# Side-chain swaps in a minibinder against a Rhodobacterales FkbM methyltransferase domain

A tyrosine, set in a helix among arginines and histidines, marked the binding site on the target, a methyltransferase FkbM domain-containing protein from Rhodobacterales. All structures and binding outcomes described here were computed predictions, and none was measured.

Target sequence: MPGADGARAVKNTDESHPANEFGRYCVPPGPEAHPAALSVIPGRVREPETLRFMRARAGDGDIIHAGTFLGDFLPALSFAMAQGRRVRVFEPNPGSFNAARRAVALNGLGNVTLTKAALSNREGSLLFRTRDGEGHSPGGLSRVTEDPGEVQAVMPDVVAPLSRWVTILRFDVEGHEKPALRGAYHRIHRWKPTLILGYLGQQQWIRRSFRGLGYRNVGKLHGIHVYACEDLEL

Starting 75-residue minibinder, the first working design: MLTFNEILSEIFDLIGDDEELKAIWYEVWYAFEDEFGIDDDDGDDDDDEWSEEETEYMQKILEEFEELKKEKEKQ

Predicted starting complex, target first:
């Protein structure tokens, strides 16, 4: 008689994959109150005006997106891309990356490239602290360090051929936006993508770092500044 | 005379997708940032155009990339 370690069947229902108007998602278990999870669990869209704008603005170019969390933007962006264009996505946190990877699979997003890495101004390993031990979001006391807990870093200028037209950079990386932009100087100079940044402590840095390209603040989406080299209706 | 951004365009055309030249470019760019204080928080209000000094610096960098490209083509 075979051994009878009776594994109880684990209930597997669609309610473990909450949905909104764009797709289905996988929310990791746990008490963390991440804004993306707080939006998708009740079936809502996080930053609906940001998604509306990005879907319209992507045009015939690629999107580079960092800080995707559980991938709540990915179905909406993927379905809006022109044929042959891609959403290139970067998420260094293992839990968020796994959730985003599952969202890609659940929604069949064939034009999404998801990489477990941070965007930065250099290649190699960077150190992140993911929270302060109080369960707060990474934006509280998070910072890049050289200590254990390193994540892989890549530069936006090396993640795809520079001939790939990029129309949007959407970086929401809790204060790591400047290094990510510094790693993209060639791509920004060539294509002048619209910049949508979750945090940037000094807007003057954008104007100074990319002088003569025509970048200016064209408005806000959900309190986040948008920079472009042309006037845009947000 | 080329403007700063025209010089950058020339450098980027020489670099293309060559991984070695890309790495050299970022080392050069960071040295330029340090030399001219391009980092945040310096409070300078003249950020509308690149200066003549900054442009002359980058012109020399372009000449160096032209030589690097020429040397790579000989190999």
């Amino acid at each position: 008689m075979p051994g009878a370690d009776g594994a109880r069947a684990v209930k597997n229902t669609d309610e473990s994959h909450p949905a909104n108007e764009f797709g289905r998602y996988c929310v990791p278990p746990g008490p963390e109150a991440h804004p993306a999870a707080l939006s998708v669990i009740p079936g809502r869209v996080r930053e609906p005006e940001t998604l509306r704008f990005m879907r319209a603005r992507a045009g015939d170019g690629d999107i580079i997106h960092a800080g995707t969390f559980l991938g709540d933007f990915l179905p909406a962006l993927s379905f809006a891309m022109a044929q042959g264009r891609r959403v290139r996505v970067f998420e260094p946190n293992p839990g968020s990356f796994n959730a985003a990877r599952r969202a890609v699979a659940l929604n069949g997003l064939g034009n999404v490239t998801l990489t477990k890495a941070a965007l930065s101004n250099r290649e190699g390993s960077l150190l992140f602290r993911t929270r302060d031990g109080e369960g707060h979001s990474p934006g509280g006391l998070s910072r890049v360090t050289e200590d254990p807990g390193e994540v892989q870093a890549v530069m936006p200028d090396v993640v795809a051929p520079l001939s790939r037209w990029v129309t949007i950079l959407r970086f929401d990386v809790e204060g790591h936006e400047k290094p990510a932009l510094r790693g993209a100087y060639h791509r920004i100079h060539r294509w002048k993508p619209t910049l949508i940044l979750g945090y940037l402590g000094q807007q003057q840095w954008i104007r100074r770092s990319f002088r003569g390209l025509g970048y200016r603040n064209v408005g806000k989406l959900h309190g986040i500044h948008v920079y472009a080299c042309e006037d845009l209706e947000l | 005379m080329l403007t700063f951004n025209e010089i950058l365009s020339e450098i980027f055309d020489l670099i293309g997708d060559d991984e070695e030249l890309k790495a050299i470019w970022y080392e050069v760019w960071y040295a330029f940032e340090d030399e001219f204080g391009i980092d945040d928080d310096d409070g300078d209000d003249d950020d509308d155009e690149w200066s003549e000094e900054e442009t002359e610096y980058m012109q020399k960098i372009l000449e160096e990339f032209e030589e690097l490209k020429k040397e790579k083509e000989k190999q």

(1) The first candidate changed binder aspartate 44 to glycine, in a loop whose backbone hydrogen-bonded to target Gln204. Predicted affinity turned out essentially unchanged, and the swap was not kept. Gly44 only grazed Gln204, suggesting that the bond contributed little.

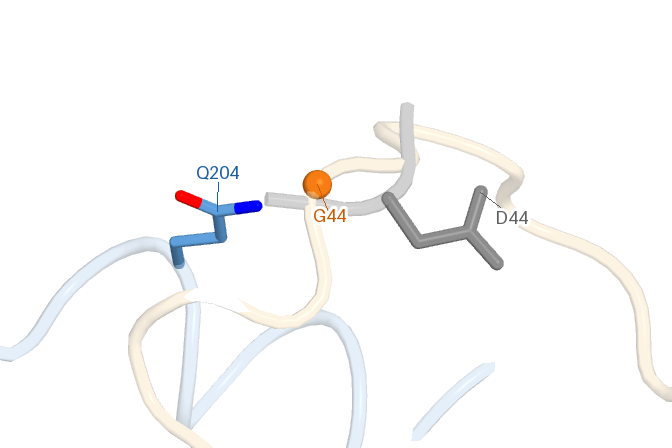
Aspartate 44 to glycine near target Gln204, with the old side chain gray, the new residue orange and the target blue. Only one of the repeated predictions is pictured each time, with dashes for its possible hydrogen bonds; the text counts only contacts that most of the models share.

(2) Glutamate 54, which formed a salt bridge from the binder's third helix to target Arg211, was changed to aspartate. The candidate behaved as a compromised binder in the prediction and was dropped. Asp54 made no lasting contact, and binder Lys22 and Tyr26 lost hydrogen bonds to target Asp157. Aspartate suits helices poorly and may have disturbed the binder's seating.

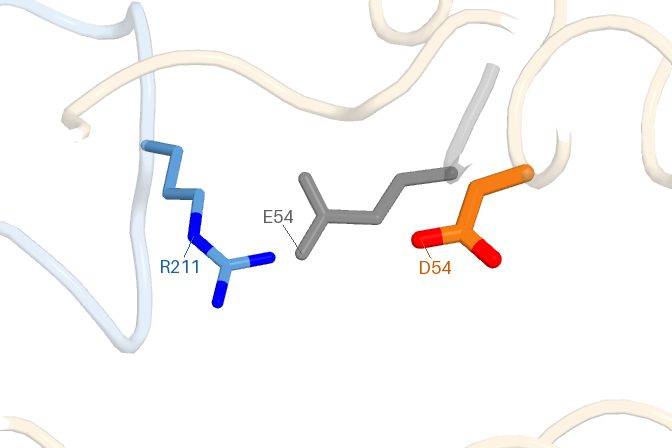
Glutamate 54 to aspartate, with target Arg211.

(3) Binder aspartate 17 was changed to lysine. This loop residue had rested against target Pro161 and hydrogen-bonded to the Leu162 backbone. The swap greatly weakened predicted binding and was discarded. No reliable arrangement emerged, but a long, positive side chain probably could not replace a short hydrogen-bond acceptor.

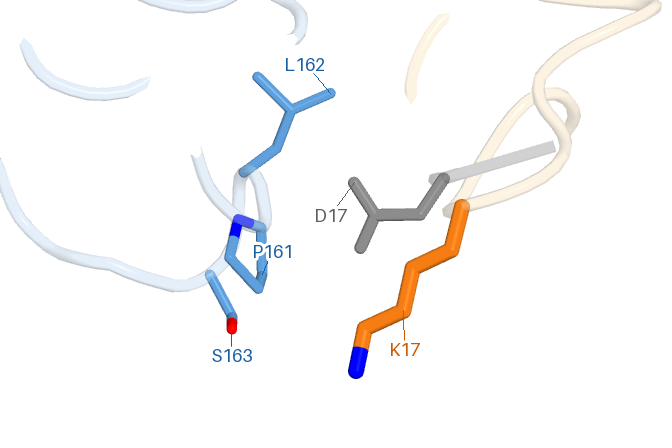
Aspartate 17 to lysine, overlaid on the earlier pose, with target Pro161, Leu162 and Ser163.

(4) Binder glutamate 54, the partner of target Arg211, was next changed to glutamine. With this swap, the binder was expected to track the working design closely, and glutamate stayed. Gln54 also lacked a stable contact, so the salt bridge appeared dispensable, and aspartate's penalty more likely reflected its length or helix preference.

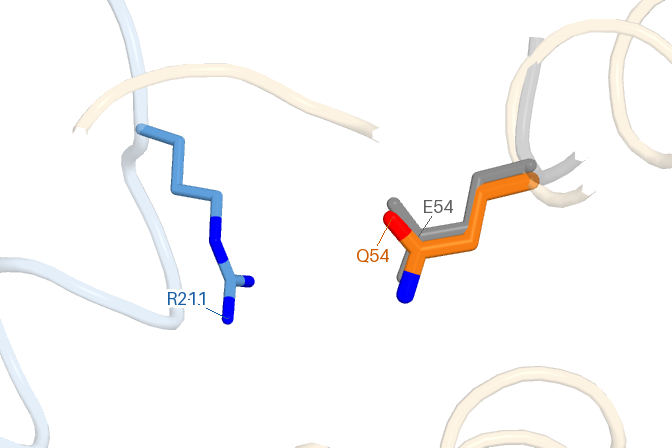
Glutamate 54 to glutamine, with target Arg211.

(5) Tyrosine 26, in the binder's second helix, was changed to asparagine. It had lain against target Met155, Asp157 and Gly183, hydrogen-bonding to Asp157 and the Gly183 and Tyr185 backbones. Computed affinity proved about the same, and tyrosine was retained. Asn26 bonded to the target Asn121 backbone, while binder Glu19, Ile38 and Trp50 gained packing that perhaps offset the missing ring.

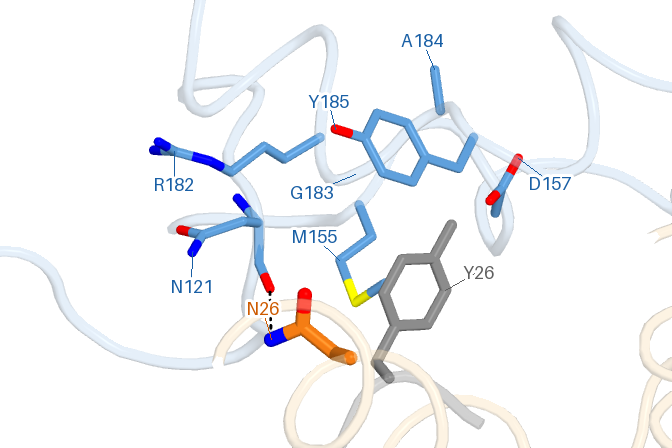
Tyrosine 26 to asparagine, with target residues including Asn121, Met155, Asp157 and Tyr185.

(6) This candidate combined serine 9 to arginine with aspartate 42 to serine. Ser9, in the binder's first helix, had brushed target His189, whereas loop residue Asp42 had no regular partner. The variant was modelled as a severely compromised binder and set aside. It could not be placed reliably. Arginine may have been repelled by target Arg190, although neither swap was tested alone.

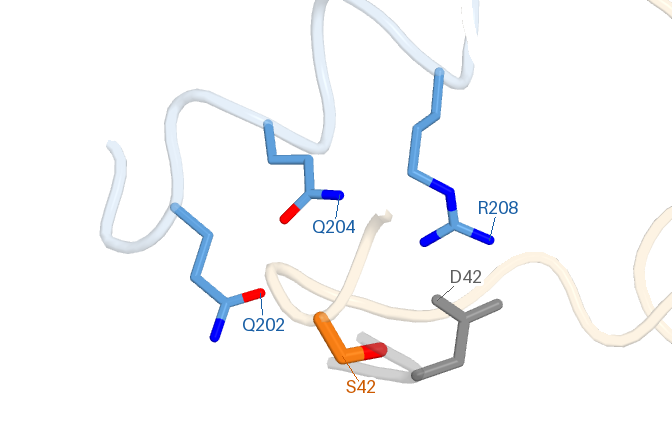
Aspartate 42 to serine, overlaid on the earlier pose, with target Gln202, Gln204 and Arg208.

(7) Glutamate 33, in the binder's second helix, was changed to tryptophan. It had formed a salt bridge with target Arg182 and a hydrogen bond with Tyr185. The swap left predicted binding much as it was and was not adopted. Trp33 lay against target Arg182, Trp205 and Ser209, apparently exchanging polar bonds for packing of similar worth.

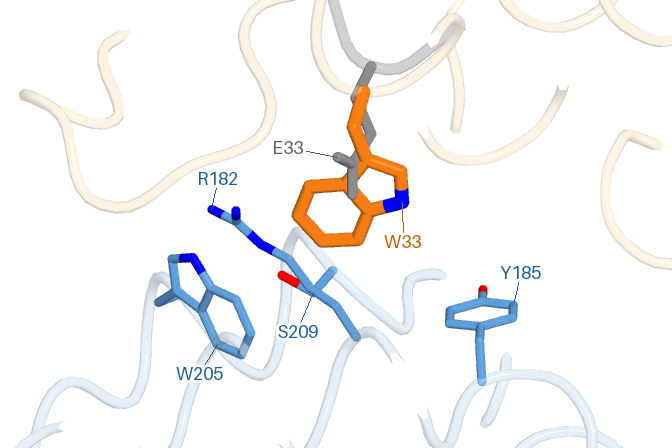
Glutamate 33 to tryptophan, with target Arg182, Tyr185, Trp205 and Ser209.

(8) Phenylalanine 12 to glutamate was paired with aspartate 47 to glycine. Binder Phe12 had packed against target His186 and His189, and loop residue Asp47 had skimmed target Arg211. With both swaps included, the binder was predicted to underperform the working design, and neither was kept. Its placement was uncertain. A charge replacing an interface ring was a plausible cause, though the glycine could have contributed.

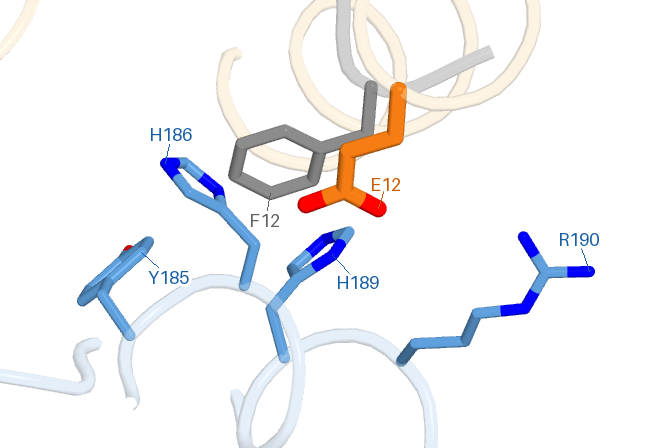
Phenylalanine 12 to glutamate, with target Tyr185, His186, His189 and Arg190.

(9) Binder aspartate 44, whose backbone bonded to target Gln204, was changed to threonine. Modelled affinity came out about level, so the working design stood. Thr44 held no persistent contact, again implying that this position mattered little.

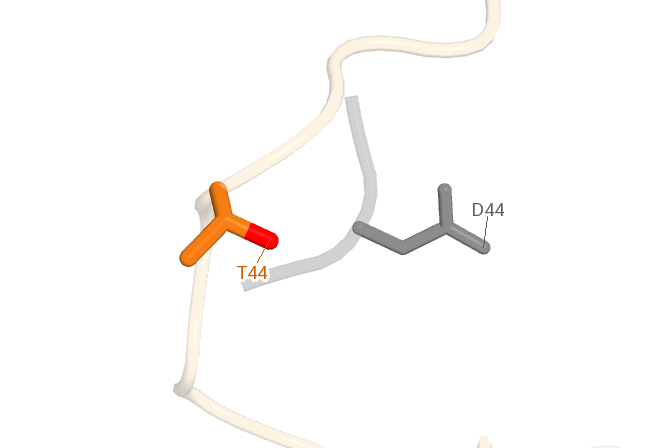
Aspartate 44 to threonine, with the old binder overlaid on the new pose and no target residue near enough to draw.

(10) Binder glutamate 33, which engaged target Arg182 and Tyr185, was changed to methionine. The candidate behaved as the working design's equivalent in the prediction and was passed over. Met33 leaned on Arg182, which suggested, as tryptophan had, that packing could substitute for charge here.

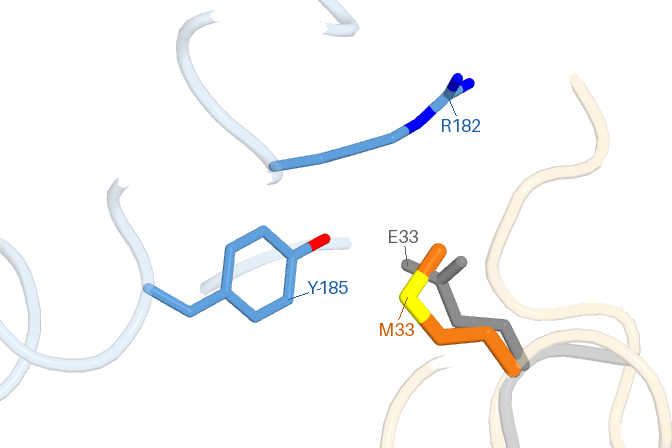
Glutamate 33 to methionine, with target Arg182 and Tyr185.

(11) Aspartate 39, a binder loop residue in glancing contact with target Trp205, was changed to phenylalanine. The swap strengthened predicted binding and entered the working design. Phe39 nestled among target Arg182, Tyr185, Trp205 and Ser209, and its backbone hydrogen-bonded to Trp205. A ring probably suited these aromatic and arginine surfaces better than a carboxylate, which is costly to bury. Elsewhere, binder Trp25 and Tyr26 gained contact with target His186, while binder Asp17 and Lys22 lost bonds to the target backbone.

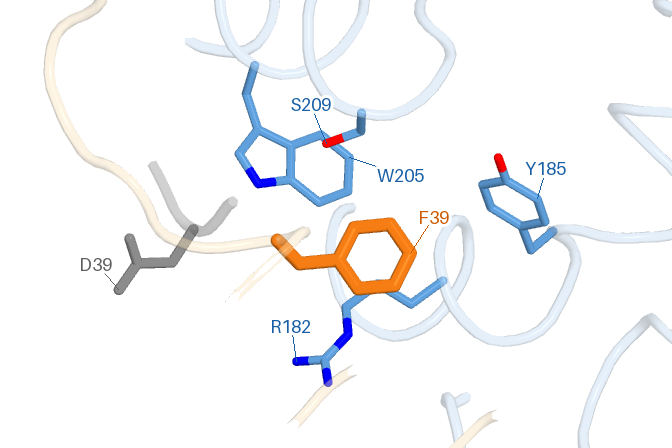
Aspartate 39 to phenylalanine, with target Arg182, Tyr185, Trp205 and Ser209.

(12) Tryptophan 25 to tyrosine was combined with glycine 43 to serine. Binder Trp25 had packed against and hydrogen-bonded to target His186, while loop residue Gly43 had no settled contact. Carrying both swaps, the binder was expected to outbind the working design, and it took over that role. Tyr25 preserved both interactions, Ser43 touched and hydrogen-bonded to target Arg208, and binder Phe12 reached target Leu162. The smaller ring, the new loop contact or both might have been responsible.

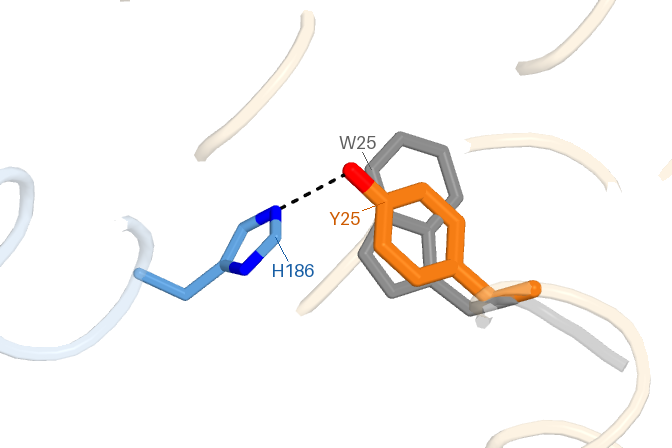
Tryptophan 25 to tyrosine, with target His186.

(13) Binder tyrosine 25, packed against and bonded to target His186, was then changed to leucine. Predicted affinity turned out far lower, so tyrosine remained. Leu25 still touched His186 but could not hydrogen-bond to it, and binder Asn5, Leu8 and Phe12 each lost a packing contact. The histidine seemed to favor an aromatic partner with a polar group, which both tyrosine and tryptophan supplied.

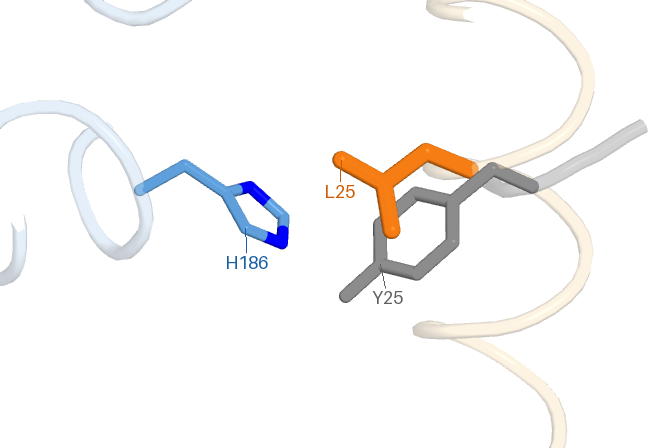
Tyrosine 25 to leucine, with target His186.

(14) Glycine 16, which ended the binder's first helix and had no consistent target contact, was changed to alanine. The candidate was modelled as an improved binder and became the working design. Ala16 only brushed target Leu162 and Ser163, too lightly to explain the gain. Alanine may instead have steadied the helix, along which Asn5 gained a hydrogen bond to target His189 and Phe12 reached target Arg190 and Trp191, although binder Leu8 lost some packing.

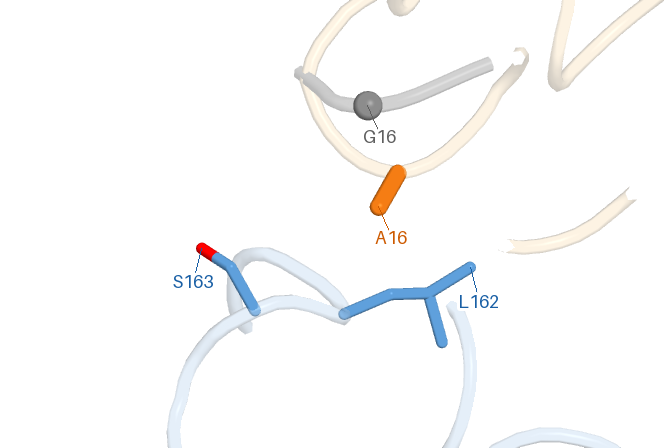
Glycine 16 to alanine, with the old binder overlaid on the new pose beside target Leu162 and Ser163.

(15) Phenylalanine 12 to leucine was paired with aspartate 47 to serine. Binder Phe12 had contacted target Leu162, His186, Arg190 and Trp191, while binder Asp47 had grazed target Arg211. The swaps left computed binding about as it was and were not carried forward. Leu12 retained only His186. New hydrogen bonds, from binder Ser9 to target His189 and between the backbones of binder Asp48 and target Gly212, may have compensated.

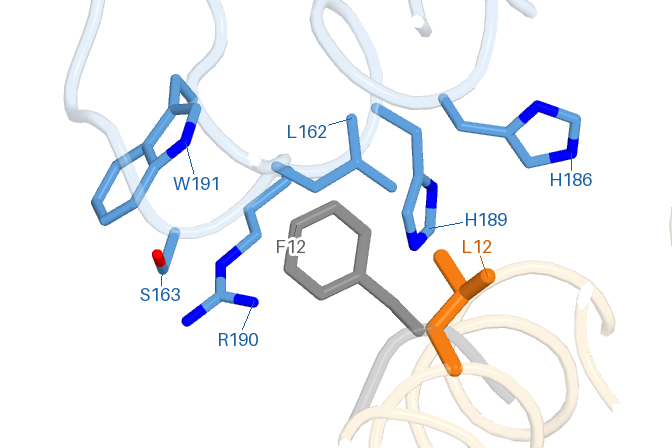
Phenylalanine 12 to leucine, with target residues including Leu162, His186, Arg190 and Trp191.

The best design was candidate 14, which carried Ala16, Tyr25, Phe39 and Ser43. It was predicted to bind far better than the starting design, through a confidently modelled interface.

Final sequence: MLTFNEILSEIFDLIADDEELKAIYYEVWYAFEDEFGIFDDDSDDDDDEWSEEETEYMQKILEEFEELKKEKEKQ

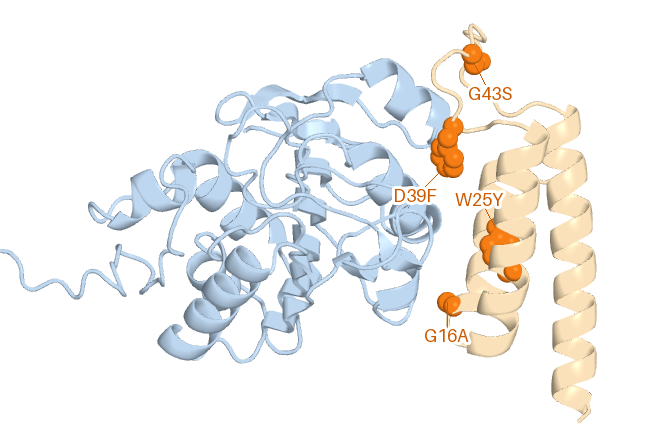
The final complex, with the target pale blue, the binder pale orange and side chains that differ from the start as orange spheres.

Taken together, the predictions favored aromatic side chains at two binder positions: phenylalanine at 39, against target Arg182, Tyr185 and Trp205, and a hydrogen-bonding ring at 25, against target His186. They also favored helix-supporting alanine at 16 and the original aspartate at 17. Serine at 43 and a nonpolar residue at 12 were supported only by paired swaps. Positions 26, 33 and 44 tolerated the replacements tried, and neither salt bridge tested, at 33 or 54, appeared essential. The predictions argued against lysine at 17, leucine at 25 and aspartate at 54, and less certainly against arginine at 9 and glutamate at 12.